# Fitting a helical minibinder to a NYN domain protein

The site on this NYN domain-containing protein, from the TACK group, poses a problem of mixed chemistry. Its helices present methionines and leucines alongside serines and charged side chains, so a binder has to cover greasy surface while accommodating polar groups that are costly to take out of water. Our candidate is an 88-residue minibinder that approaches with helices 2 and 4.

Target sequence: MKLVKKGKSFDPRDEVLKVLQKIGFNITLEEKIRGSSGIYHQIDFLAEKGDKRIAISVLDGDINMRKAMSLSLKKLDMGLDYIVISGEIPDEIKFMLKESGIIIIDNFNFNELEEKLKKLL

Starting binder: MSEEFKRIFEEFLIKVREQEKDPDVDPRQVFLAYLIAAIEIFEEDPSEEAYKKFYEGLKKIKEFAKKHGFDDIVRFLDMELRGLEKEQ

In silico complex, binder last:
């Protein structure tokens, strides 16, 4: 029985960077955004093109209710377009995040990411 | 017993009253800062007692946000309270 070796190691942040560069965003890594509260929020990418500023977070773990509340408040406080890229998200939690104005890319679907980024331009 | 939420809520009330005296300060900042602090405490303490205190605290903050006319904060709290009720 022959074991199929996976190609390269998967790093979702590398794929995000490739999509952003393809579209021509200016990218800042591991940025902290000062919210209207005066509190700084960590994000994985700040993507800028023209007048557009988009915050992007890549989450490796499960998103439970407590994390969803934290993300929703972060979105409200930052006041930026906010994209959350993750694996599988329960439908109930996905609904909460979308109602907060968060753009969700679940199951690491990077084809959807490129499409949504182009629409924000 | 999680008395941390009580102390933070009392501090919130004091700070809201202080910022009402300064017309150059947006009192929404105090609401958002308190909510961030409360969620951080809630994330660190998964107990059922902390859940109940957190839920009651959010309900009280919503009433104050209504009185101040902060519709976006009220809308956020309505949604979060609804989500917490479903987890039960």
């Amino acid at each position: 029985m022959k074991l199929v070796k996976k190609g390269k190691s998967f790093d979702p942040r590398d794929e995000v960077l490739k999509v952003l560069q393809k579209i021509g965003f200016n990218i800042t890594l591991e940025e902290k955004i000062r919210g209207s509260s005066g509190i700084y929020h960590q994000i994985d990418f700040l993507a800028e093109k023209g007048d557009k500023r988009i915050a992007i977070s890549v989450l490796d773990g499960d998103i439970n209710m407590r994390k969803a509340m934290s993300l929703s408040l972060k979105k409200l406080d930052m006041g930026l377009d906010y994209i959350v890229i993750s694996g599988e998200i329960p439908d109930e939690i996905k609904f909460m995040l979308k109602e907060s104005g968060i753009i969700i890319i679940d199951n690491f679907n990077f084809n959807e990411l490129e499409e949504k980024l182009k629409k924000l331009l | 017993m999680s008395e941390e939420f009580k102390r933070i809520f009392e501090e919130f009330l004091i700070k809201v009253r202080e910022q009402e005296k300064d017309p150059d300060v947006d009192p929404r900042q105090v609401f958002l800062a308190y909510l961030i602090a409360a969620i951080e405490i809630f994330e660190e303490d998964p107990s059922e007692e902390a859940y109940k205190k957190f839920y009651e605290g959010l309900k009280k903050i919503k009433e104050f946000a209504k009185k101040h006319g902060f519709d976006d904060i009220v809308r956020f709290l309505d949604m979060e309270l609804r989500g917490l009720e479903k987890e039960q």

All the structures and binding outcomes here are computed, and none is measured. Each mutant is made from, and compared with, the best design so far, which I call the baseline.

## The start of helix 4 and the target's serine loop

Introduced into the starting binder, D72G is a large setback for predicted binding. Binder Asp72, early in helix 4, only grazes target Leu76, yet with glycine there the model cannot place the binder reliably. So faint a contact hardly explains this, and I suspect that glycine's flexibility unsettles the helix.

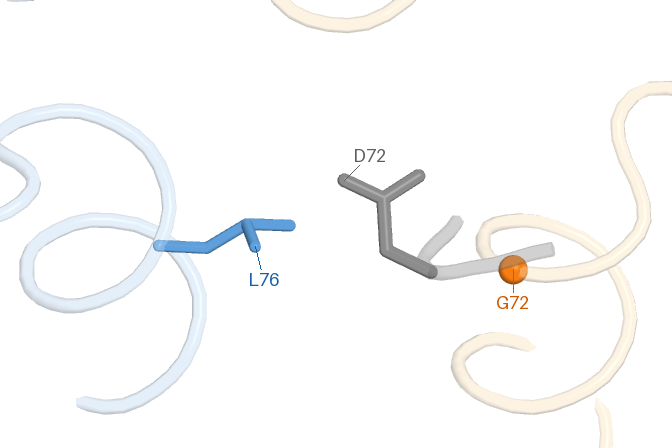
D72G near target Leu76, with the old side chain in gray, the new residue in orange and the target's residues in blue. Dashes in these pictures mark polar contacts in a single prediction; the text counts only contacts that most of the models share.

Think of Q29R as a predicted upgrade to binding. Binder Gln29, in helix 2, hydrogen-bonds to the backbone of target Ser36 and rests against Ser37. Arginine also lies against Ser37 and bonds to that residue's backbone. Its longer reach may suit this loop well enough to offset the like charge of nearby target Arg34. Q29R joins the baseline.

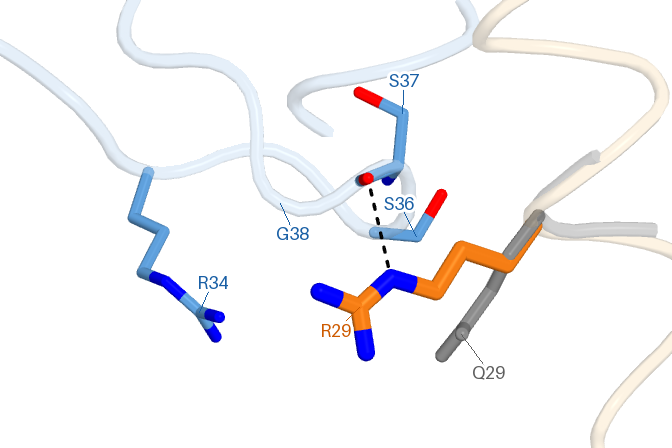
Q29R beside target Arg34, Ser36, Ser37 and Gly38.

## In and behind the hydrophobic face

V74A leaves the binder's modelled hold on the target much looser. Binder Val74, in helix 4, has no persistent contact with the target, but the alanine mutant finds no dependable docking position. The cause may lie within the binder, where valine's extra carbons could support the fold.

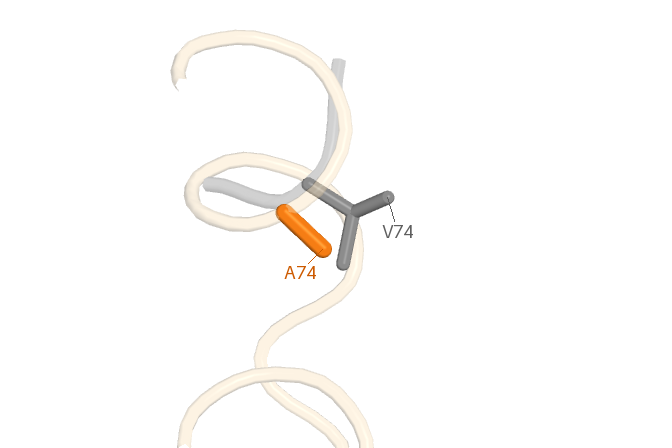
V74A, with no target residue near enough to draw.

Taken alone, the F76L mutant is predicted to bind more tightly than the baseline. In the baseline, binder Phe76 on helix 4 sits against target Ser72 and Leu73. Leucine keeps both and adds the target's own Leu76, although binder Ile39 loses touch with target Leu73. A branched aliphatic side chain probably nests among these leucines better than a flat ring. F76L is carried forward.

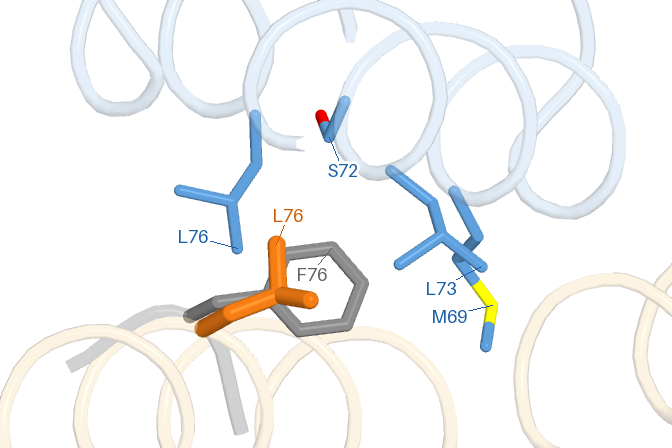
F76L among target Met69, Ser72, Leu73 and Leu76.

In this binder, A33L is a major setback for computed binding. Binder Ala33, in helix 2, just brushes target Ser37 and Ile39, whereas leucine presses against that isoleucine. Helix 4 gains contacts, including a salt bridge from binder Glu87 to target Arg66. However, binder Phe42 and Asp45 lose their backbone hydrogen bonds to Arg66, and binder Phe54 leaves target Met69. I read this as added bulk tilting the whole binder.

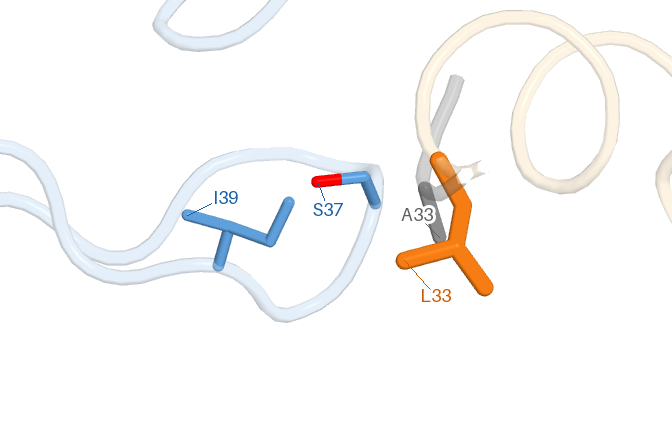
A33L next to target Ser37 and Ile39.

## Along the target helix from Arg66 to Asp77

Think of L58F as a downgrade to predicted binding. Binder Leu58, in helix 3, scarcely reaches target Met69. Phenylalanine makes proper contact, but binder Phe54 loses its own with that methionine, so the rings may be competing for space. New contacts from binder Ile39 to target Leu73 and binder Glu43 to target Lys67 apparently do not compensate.

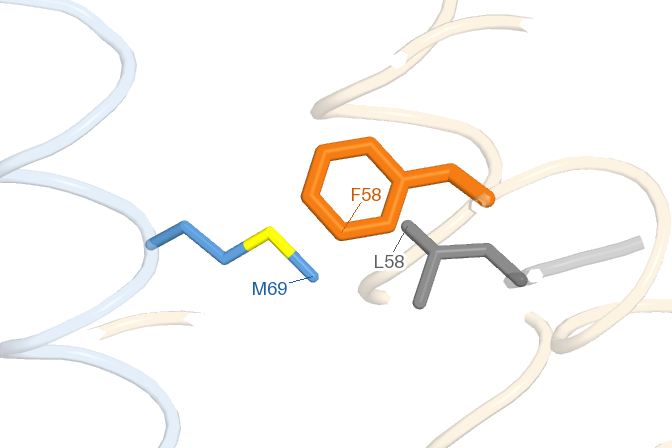
L58F beside target Met69.

L76D leaves the predicted grip far looser than the baseline's. Binder Leu76 lies against target Ser72, Leu73 and Leu76, and with aspartate no trustworthy complex emerges. Phenylalanine and leucine both allow docking, so the likely problem is the cost of burying a carboxylate against hydrocarbon.

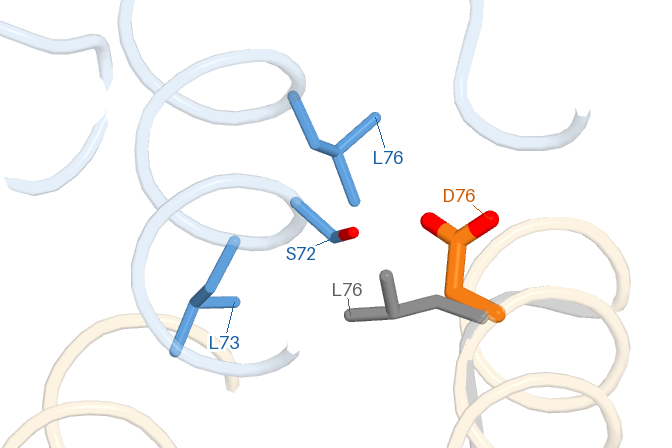
L76D laid onto the baseline's pose, with target Ser72, Leu73 and Leu76.

On its own, F42L is expected to make binding much weaker. Binder Phe42, late in helix 2, leans on target Arg66 and hydrogen-bonds to it through the backbone. Leucine still touches the arginine but loses the bond. Binder Leu32 and Leu84 also part from target Leu76 and Met69 respectively, despite gains at target Ser70 and Leu73. The ring may help hold the arginine where the backbone can reach it.

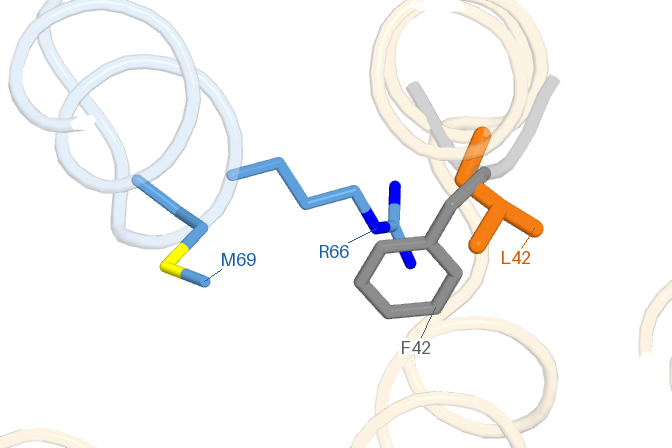
F42L with target Arg66 and Met69.

Introduced into the baseline, I39Q is an improvement for predicted binding. Binder Ile39, in helix 2, contacts target Met69 and Ser70, while glutamine lies against target Leu73 instead. Around it, binder Leu32 gains target Asp77, binder Leu76 gains target Met69, and binder Arg75 forms a salt bridge with target Glu99. In exchange, binder Arg29 gives up contacts with the serine loop, and binder Phe42 its hydrogen bond to target Arg66.

Glutamine shows no hydrogen bond of its own to the target here, so its unbranched stem may simply let the helices seat better. I39Q stays, alongside Q29R and F76L.

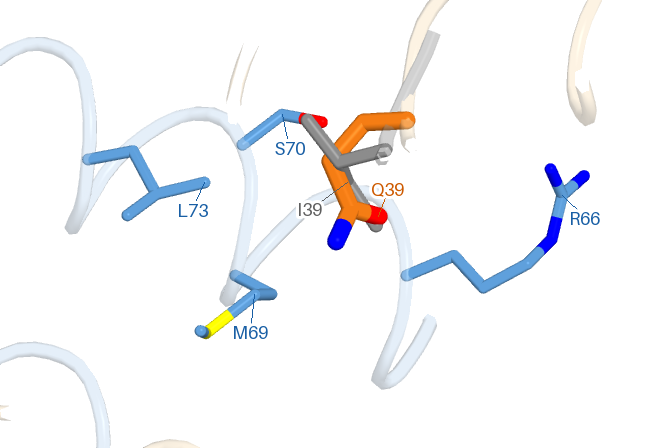
I39Q facing target Arg66, Met69, Ser70 and Leu73.

Think of I36N as a severe downgrade to modelled binding. Binder Ile36, a turn earlier on helix 2, spans target Ile39 and His41 on a strand and target Leu73 and Asp77 on the helix. With asparagine, the binder's placement becomes uncertain. A short amide presumably cannot replace the nonpolar bulk that fills this junction.

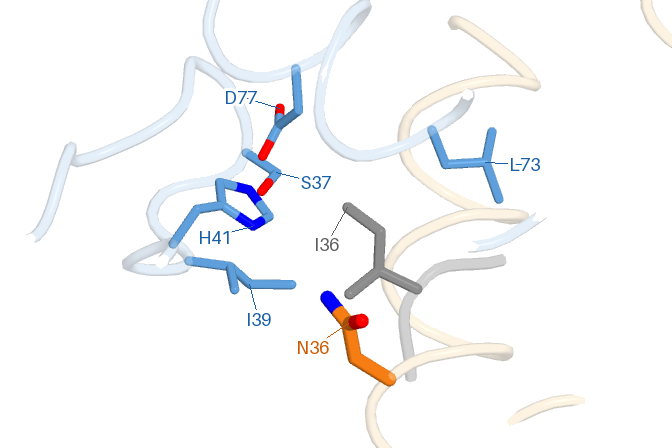
I36N among target Ser37, Ile39, His41, Leu73 and Asp77.

I73V leaves the computed hold on the target much looser. Neither isoleucine nor valine at this helix 4 position touches the target consistently. Binder Leu32 nevertheless loses target Leu76, while binder Glu43 gains a hydrogen bond to target Ser70. The effect looks indirect, perhaps a change in how the binder's helices fit together.

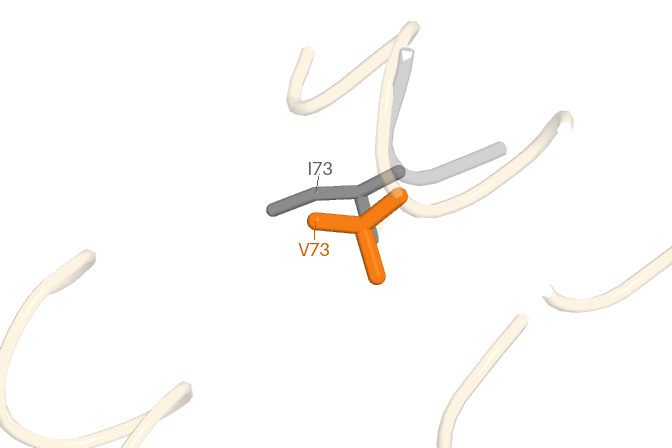
I73V, with no target residue within drawing distance.

Taken alone, the L32K mutant is predicted to bind far less tightly than the baseline. Binder Leu32, in helix 2, covers target Leu76 and Asp77, and the lysine mutant has no convincing bound arrangement. Lysine could in principle pair with that aspartate, but nonpolar cover for the leucine seems to matter more.

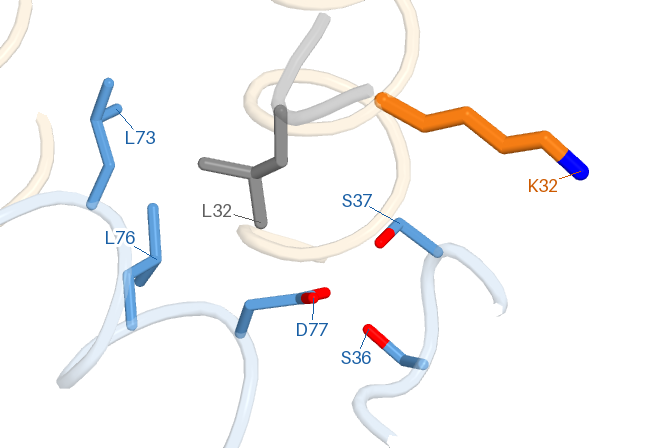
L32K near target Ser36, Ser37, Leu73, Leu76 and Asp77.

## The C-terminal stretch of helix 4

Placed in this binder, E87M is a setback for predicted binding. Binder Glu87 has no lasting target contact in the current baseline, and methionine makes none either. Elsewhere, binder Arg29 gains a hydrogen bond to the backbone of target Ser36, and binder Leu76 meets target Leu76. These contacts do not explain the decline.

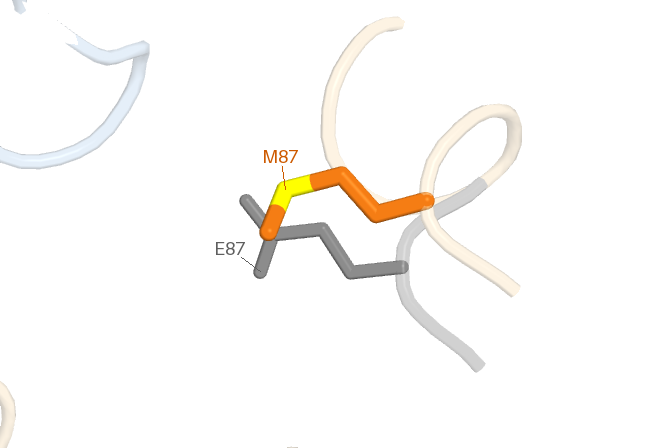
E87M, with no target residue close enough to appear.

Think of K86L as a roughly neutral mutation for predicted binding. Binder Lys86 forms a salt bridge with target Glu92, and leucine offers no regular contact in its place. That bridge probably contributes little, as is common for ion pairs at an interface's wet edge. The baseline keeps lysine.

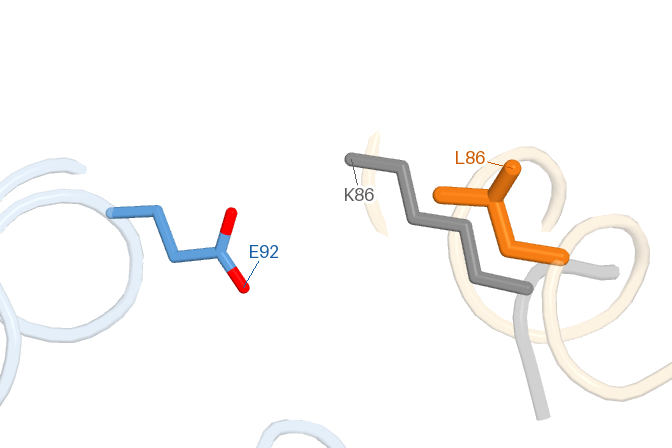
K86L opposite target Glu92.

M79L leaves the modelled hold looser. Binder Met79 reaches target Phe95, Met96 and Glu99, of which leucine retains only Glu99. Binder Leu76 and Leu77 also come away from target Met69, although binder Gln39 picks up target Ser70 and a hydrogen bond to the backbone of target Arg66. Methionine's length and flexibility appear to suit this second target helix.

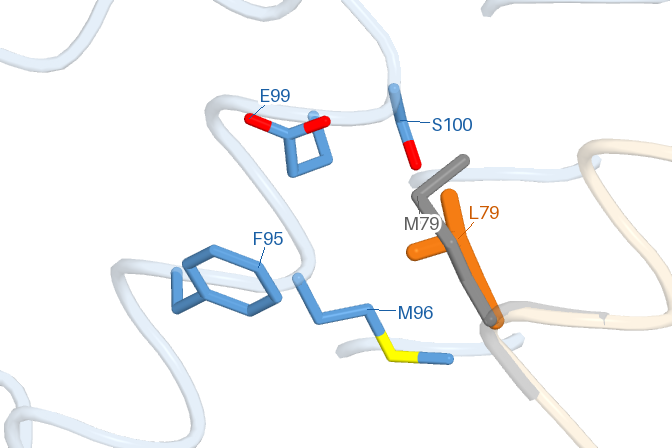
M79L with the old binder laid onto the new pose, showing target Phe95, Met96, Glu99 and Ser100.

## Beside target Leu73 and Leu76

By itself, L35F is expected to weaken binding greatly. Binder Leu35, in helix 2, sits against target Leu73, and with phenylalanine the model settles on no reliable complex. Both side chains are hydrophobic, so I infer that the ring is too large or too rigid for the space.

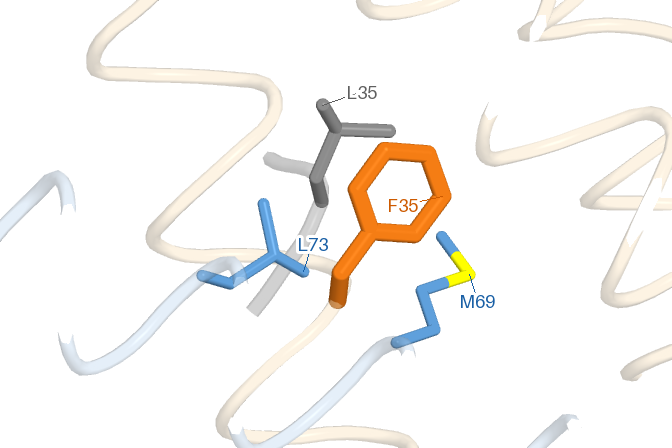
L35F near target Met69 and Leu73.

Introduced into the baseline, D72P is a large setback for computed binding. Binder Asp72 still only skims target Leu76, and proline, like glycine, leaves the docking unresolved. Both replacements remove the carboxylate and alter backbone preferences, so aspartate may matter mainly for organizing the start of helix 4.

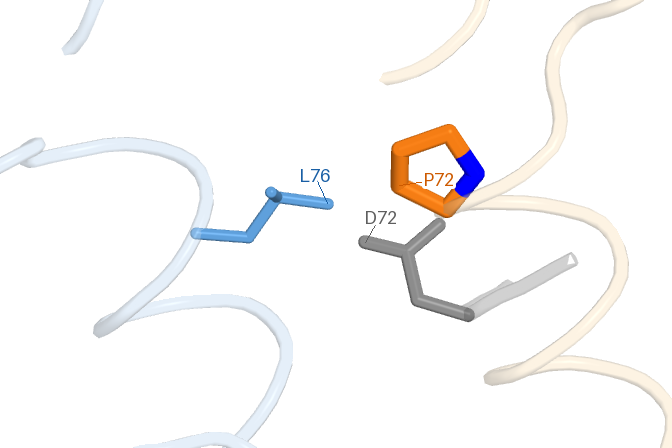
D72P beside target Leu76.

## The interface as a whole

The best design is Q29R+I39Q+F76L. It is predicted to bind far better than the starting binder, and its interface is modelled with confidence.

Final binder: MSEEFKRIFEEFLIKVREQEKDPDVDPRRVFLAYLIAAQEIFEEDPSEEAYKKFYEGLKKIKEFAKKHGFDDIVRLLDMELRGLEKEQ

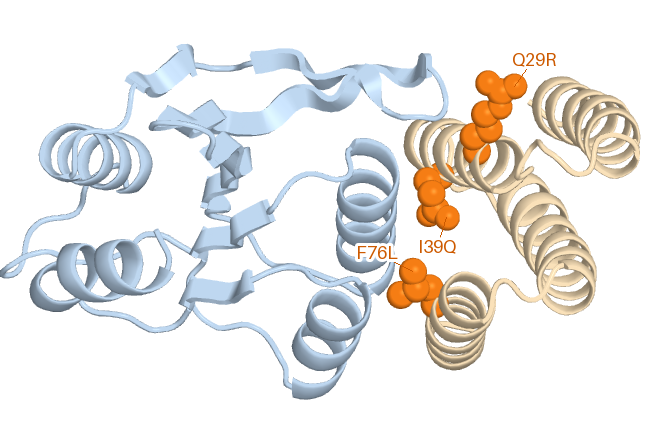
The whole final complex, with the target pale blue, the binder pale orange and the side chains that differ from the start as orange spheres.

The predictions favor a closely fitted aliphatic center. Binder Leu32, Leu35 and Ile36 together cover target Leu73, Leu76 and Asp77 and the neighboring strand, while binder Leu76, Leu77 and Glu80 gather around target Met69. Leucine is preferred to phenylalanine at binder positions 35, 58 and 76, and glutamine to isoleucine at 39.

Around that center, they favor binder Arg29 at the serine loop, aromatic Phe42 against target Arg66, and long, flexible Met79 reaching target Phe95 and Met96. Binder Arg75 and Lys86 pair with target Glu99 and Glu92 respectively, though the lysine's bridge looks dispensable.

The predictions argue against charge at binder positions 32 and 76, a short polar side chain at 36, and extra bulk at 33. They also favor keeping binder Asp72, Ile73 and Val74, which hardly meet the target but probably hold the binding face in shape.